Mutations in a minibinder against ribonuclease P protein

The target is the ribonuclease P protein component from Candidatus Levybacteria.

Target sequence: MLKKKYRLVGHSLGAKRKVEDALFILRISNNKQKDSRFGFIVSKSIDKRAVVRNRVKRVFRSLIEERIAGIKPGKDFSFIIKRKAIEADRNELSRSLISVLRKEEVLNEKTNS

Starting binder sequence: HRFAFIRRMSREERKRFLYRLVDVYFELQFERERVPKGSAASRRLNEMIAEVEEVIDRVSALQ

All structures and all changes in binding described here come from computation, not from measurement.

(1) E27Q+A61Y is made in the starting binder, the first working design. E27, on helix 2, lies against target G10 and H11 and hydrogen-bonds to the H11 backbone, while A61, on helix 3, grazes target S45. The pair likely disfavors complex formation and is dropped. The mutant cannot be placed reliably on the target, so either the lost charge or the added bulk could be responsible.

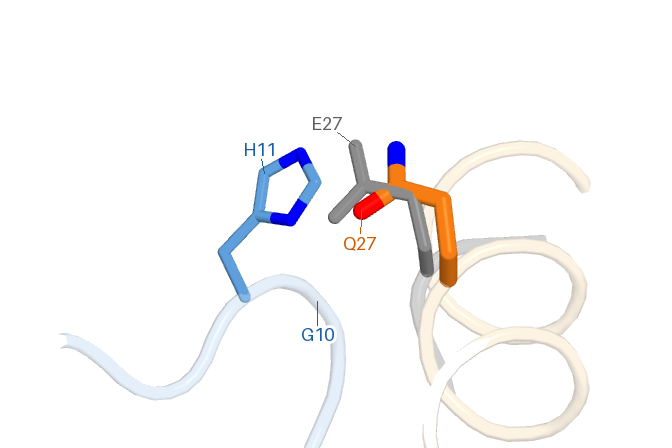
E27Q beside target G10 and H11, with the old side chain in gray, the new one in orange and target residues in blue. The close-ups each come from a single predicted structure, whose polar contacts are dashed; only those that persist from model to model count as bonds in the text.

(2) D23V+F30L alters two helix 2 residues. D23 forms salt bridges with target K16 and R27, and F30 rests on target V9 and G10. This mutant is probably much looser than the working design, which stands. Its bound arrangement is uncertain. Valine cannot pair with positive side chains, a plausible cost, although the two mutations are not separated.

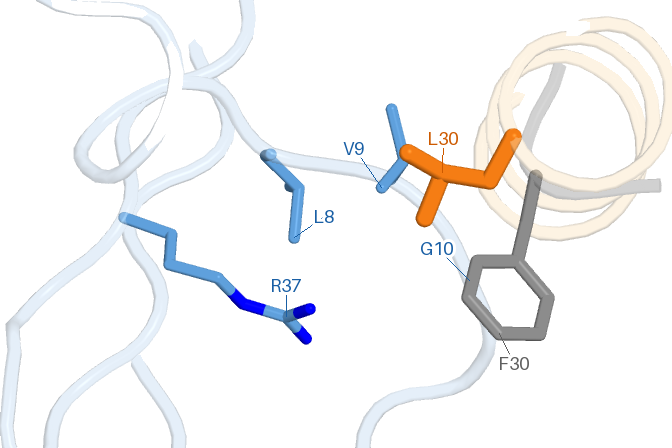
F30L superimposed on the working design's pose, near target L8, V9, G10 and R37.

(3) F26M+E27V changes neighbors on helix 2. F26 sits against target L8, G39 and I41 and shares a backbone hydrogen bond with target G10; E27 meets target G10 and H11. Here the mutations lower predicted binding and are not kept. No dependable complex emerges. Flexible methionine may fill the nonpolar site less well than a ring, and the valine side chain cannot hydrogen-bond.

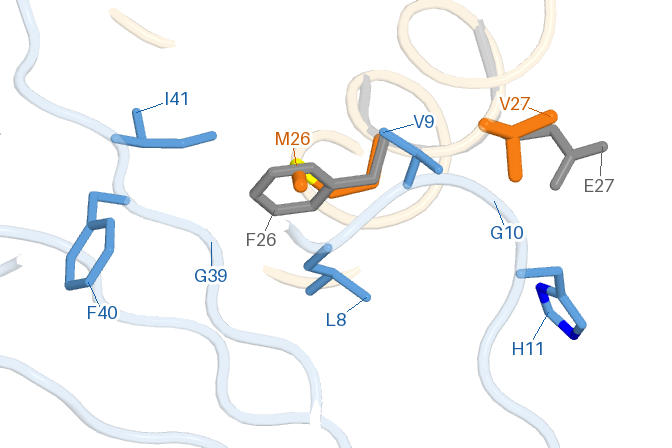
F26M+E27V superimposed on the working design's pose, with target L8, G10, H11, G39 and I41.

(4) D23Y+F26M replaces the aspartate paired with target K16 and R27 and the ring lying on target L8, G39 and I41. The combination likely disfavors complex formation strongly and is discarded. The new contacts cannot be assigned. Since mutant 3 shares F26M and suffers less, the charge at binder position 23 may matter more than that at 27.

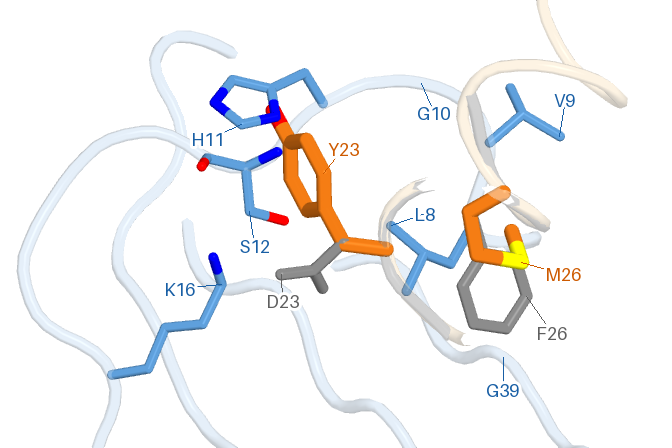
D23Y+F26M overlaid on the working design's pose, with target L8, G10, K16 and G39.

(5) Y19E+D57K spans two helices. Y19, on helix 2, touches target K18, R27 and I80, and its backbone hydrogen-bonds to that arginine. D57, on helix 3, leans on target K44 and hydrogen-bonds to its backbone and to target S43. The mutant is probably far looser than the working design and is set aside. Its geometry is unresolved, but removing a ring and placing a lysine beside target K44 could both be costly.

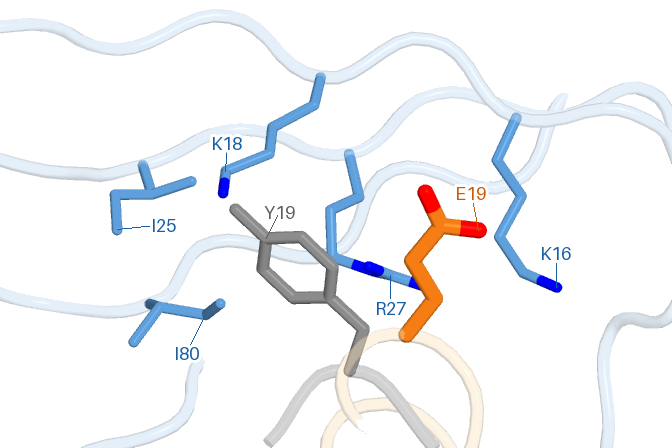
Y19E with target K16, K18, I25, R27 and I80.

(6) Y19Q+F26W exchanges the ring facing target K18, R27 and I80 and the ring facing target L8, G39 and I41. Here computed binding falls sharply, and the working design is retained. The model does not settle on a complex. Tryptophan may be too large for its site, and glutamine lacks the broad packing face of tyrosine.

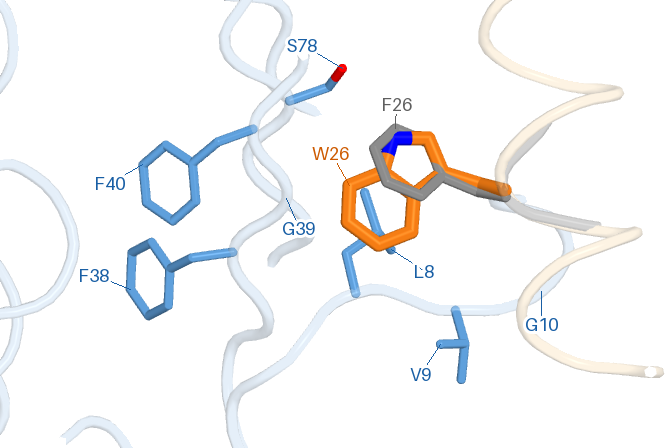
F26W overlaid on the working design's pose, among target L8, G10, G39, F40 and S78.

(7) F26L+F30I puts branched aliphatic side chains in place of the rings on target L8, G39 and I41 and on target V9 and G10, respectively. The pair likely disfavors complex formation and is not adopted. No trustworthy contacts are available, but hydrophobicity alone seems insufficient at one or both positions.

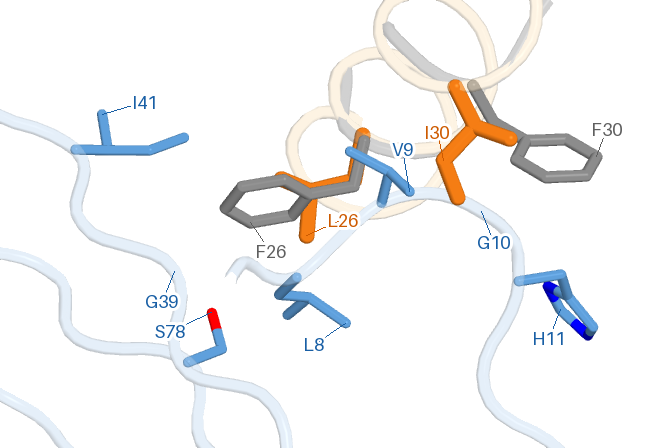
F26L+F30I superimposed on the working design's pose, with target L8, V9, G10, G39 and I41.

(8) F26M+E33W changes the ring on target L8, G39 and I41 together with E33, a helix 2 residue that only brushes target K4 and V9. The mutant is probably looser than the working design, which stays. Its placement is in doubt. F26M has now lost with three different partners, which suggests a preference for phenylalanine without isolating it.

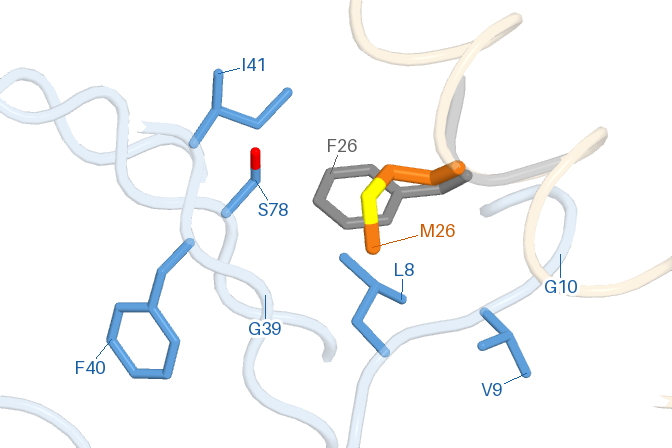
F26M overlaid on the working design's pose, near target L8, G39, I41 and S78.

(9) Y19H+F30G shrinks the ring against target K18, R27 and I80 and removes the side chain covering target V9 and G10. Here the mutations raise predicted binding, and the mutant becomes the working design. H19 contacts target K16 and R27 and hydrogen-bonds to the latter, while G30 scarcely reaches the target. Binder V22 gains contact with target R27 and binder F26 with target S78, whereas E27 leaves target G10. The F30 ring thus appears dispensable; the gain may reflect the histidine hydrogen bond, a resettling of helix 2, or both.

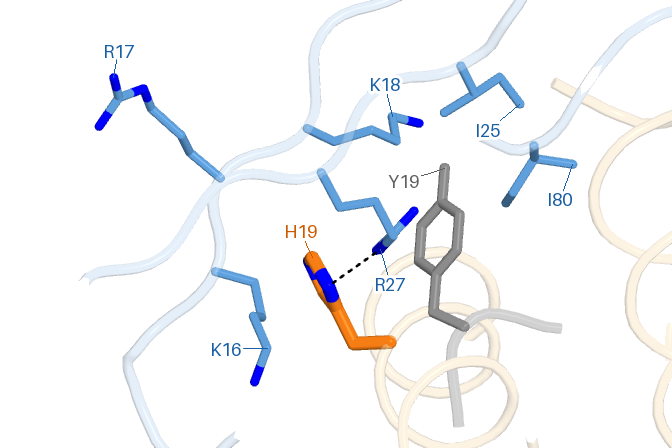
Y19H with target K16, K18, I25, R27 and I80.

(10) H19Q+I56M replaces the histidine engaging target K16 and R27 and a helix 3 isoleucine resting on target I80. The pair likely disfavors complex formation by a wide margin, so H19 and I56 remain. No reliable binding mode is found. Glutamine can still hydrogen-bond, so, as in mutant 6, the missing ring is a candidate cause, though I56M may contribute.

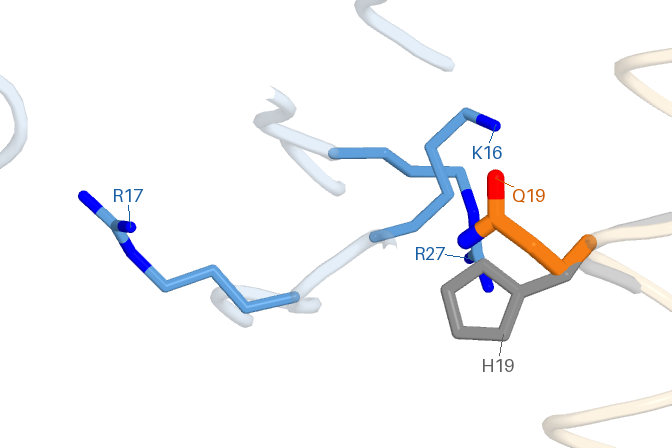
H19Q superimposed on the working design's pose, beside target K16, R17 and R27.

(11) H19F+E27Y changes two hydrogen-bonding residues: H19, which touches target K16 and R27, and E27, which touches target H11. The mutant is probably tighter than the working design and replaces it. F19 lies against target K18, I25, R27 and I80, with its backbone hydrogen-bonded to the arginine, and Y27 rests on target H11. The contacts that binder V22 and F26 gained in mutant 9 disappear. Broader aromatic packing plausibly outweighs the lost polar interactions, but neither mutation can be credited alone.

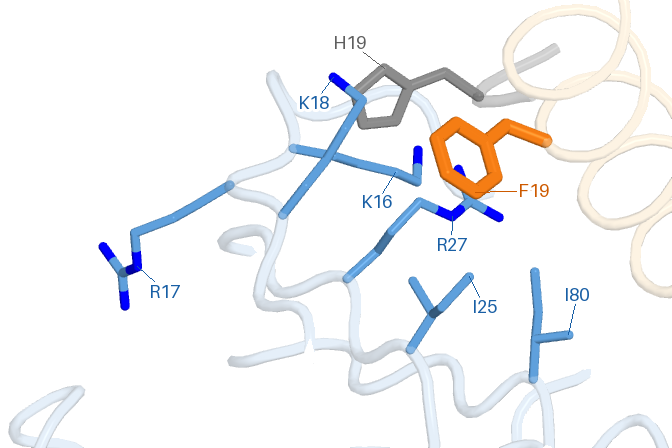
H19F with target K16, K18, I25, R27 and I80.

(12) Y27M+A61L alters the tyrosine on target H11 and the alanine at the fringe of target S45. Here modelled binding drops steeply, and neither mutation is kept. M27 still meets target H11, but L61 finds no stable partner. Binder F19 loses target I25 and I80, and D57 loses its hydrogen bond to the target K44 backbone. Binder F19, V22 and I56 instead pick up target K16, R27 and I41, respectively, suggesting a shift to a less favorable seating.

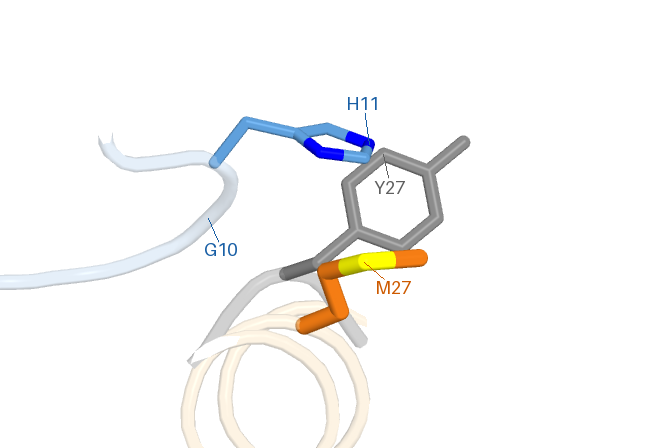
Y27M beside target G10 and H11.

(13) F19L+F26L substitutes leucine for the ring on target K18, I25, R27 and I80 and for the ring on target L8, G39 and I41. The change likely disfavors complex formation strongly and is rejected. Both backbone hydrogen bonds survive, but L19 packs only against target R27 and L26 only against target L8. Binder L18 also loses target I80, and Y27 loses target H11. Leucine appears too small to span the surfaces that the rings cover.

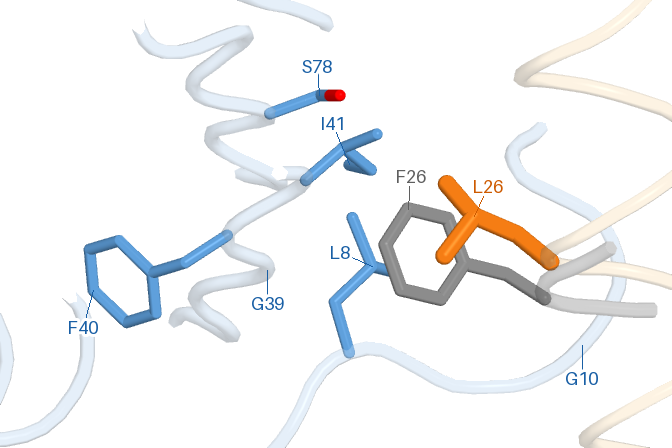
F26L among target L8, G10, G39, I41 and S78.

(14) F26T+D57E replaces the ring on target L8, G39 and I41 and lengthens the aspartate bonded to target S43 and K44. The mutant is probably much looser than the working design and is not carried forward. Its position on the target is uncertain. Threonine offers little nonpolar surface, and glutamate may overshoot the hydrogen-bonding partners despite keeping the charge.

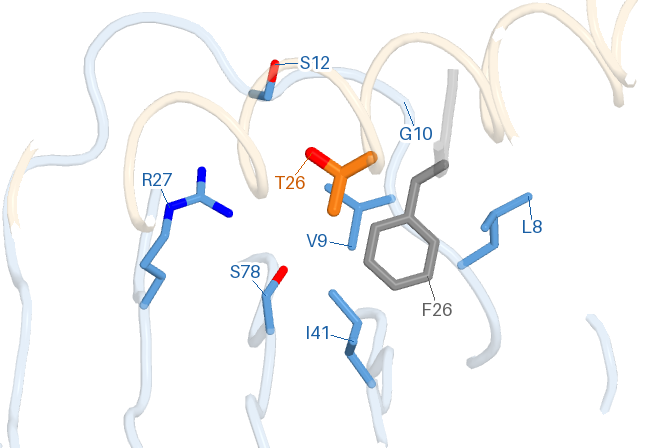
F26T with target L8, V9, G10, I41 and S78.

(15) F19Y+F26N restores the starting residue opposite target K18, I25, R27 and I80 and puts an amide opposite target L8, G39 and I41. Here expected binding is greatly lowered, leaving the working design unchanged. The model yields no credible contacts. Because the starting binder accommodates Y19, polar asparagine in a nonpolar site is the likelier cause.

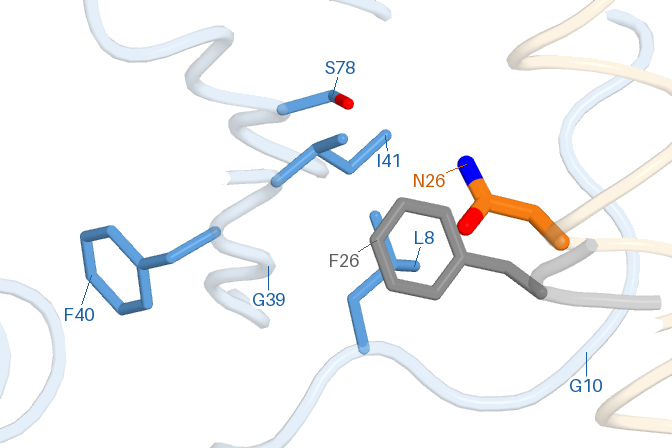
F26N with target L8, G10, G39, F40 and I41.

(16) D23E+E33N extends the aspartate bridging target K16 and R27 and shortens E33, which in the working design lies on target V9. The pair likely disfavors complex formation heavily and is dropped. E23 pairs only with target R27, and N33 hardly reaches target V9. Side-chain length may matter as well as charge, but these modest contact changes do not fully explain so large an effect.

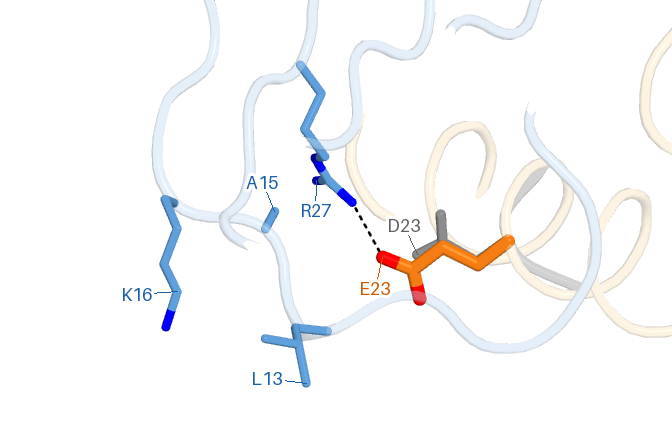
D23E with target L13, A15, K16 and R27.

(17) K15E+Q29L changes two helix 2 residues: K15, in marginal contact with target E20, and Q29, which lies against target V9. The mutant is probably tighter than the working design and takes its place. E15 forms a salt bridge with target K18, although it also sits near the like charge of target E20, and L29 keeps the contact with target V9. The new ion pair, a better nonpolar match to the valine, or both may outweigh that repulsion.

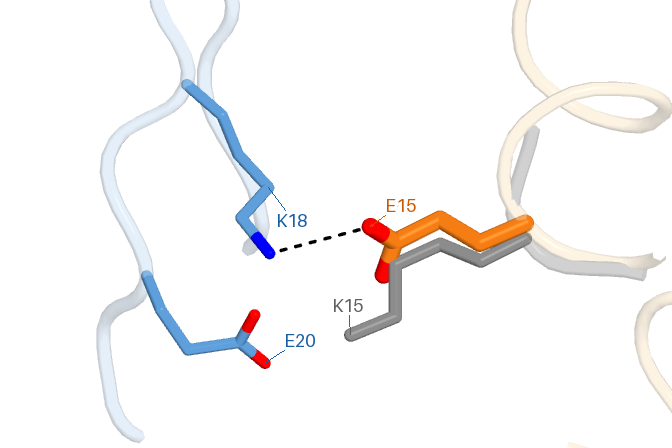
K15E with target K18 and E20.

(18) L18F+L29I alters the helix 2 leucines resting on target I80 and V9, respectively. Here predicted binding is far lower, and both leucines are retained. F18 still touches target I80, but binder V22 no longer does, and I29 only skims target V9. Binder F26 gains target S78 and E15 moves clear of target E20, apparently without compensating. The larger ring may displace V22, while isoleucine, branched nearer the backbone, may reach its partner less well.

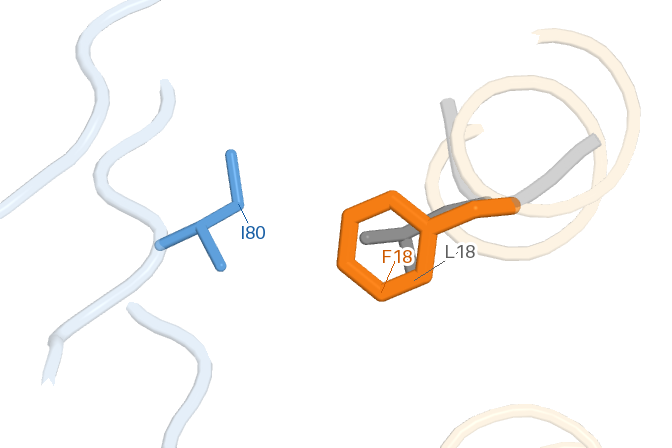
L18F beside target I80.

The best design overall is mutant 17, which carries K15E+Y19F+E27Y+Q29L+F30G relative to the start. It is predicted to bind far better than the starting binder, and its interface is modelled with confidence.

Final binder sequence: HRFAFIRRMSREERERFLFRLVDVYFYLLGERERVPKGSAASRRLNEMIAEVEEVIDRVSALQ

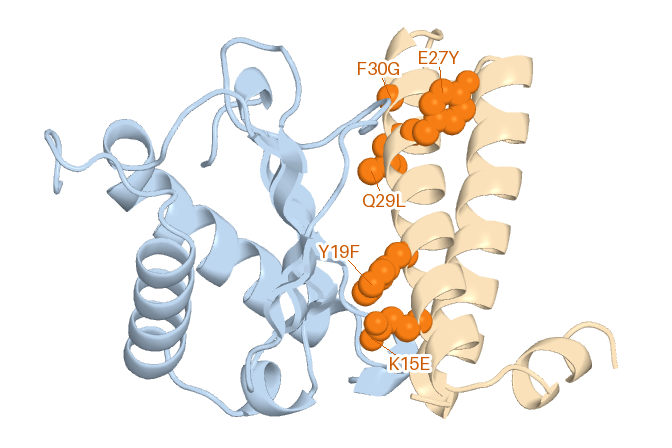
The whole final complex, with the target in pale blue, the binder in pale orange and side chains that differ from the start as orange spheres.

The predictions favor a binder whose helix 2 presents two phenylalanines: F19 against target K18, I25, R27 and I80, and F26 against target L8, G39 and I41, each supported by a backbone hydrogen bond. Binder L18, V22 and Y25 extend this nonpolar face over target I80 and I41. Further along, the favored binder has tyrosine at 27 against target H11 and leucine at 29 against target V9, and needs no side chain at 30. Acidic binder residues border the face: E15 pairs with target K18, D23 pairs with target R27 (its bridge to target K16 is absent from the final model), and D57 on helix 3 hydrogen-bonds to target S43 and the K44 backbone.

The predictions disfavor every mutant that replaces binder F26, D23 or D57, even with a similar residue, and every mutant lacking an aromatic ring at 19. Mutants with added bulk at binder position 18 or 61 also fare poorly. Because all mutations come in pairs, these preferences for individual positions remain inferences.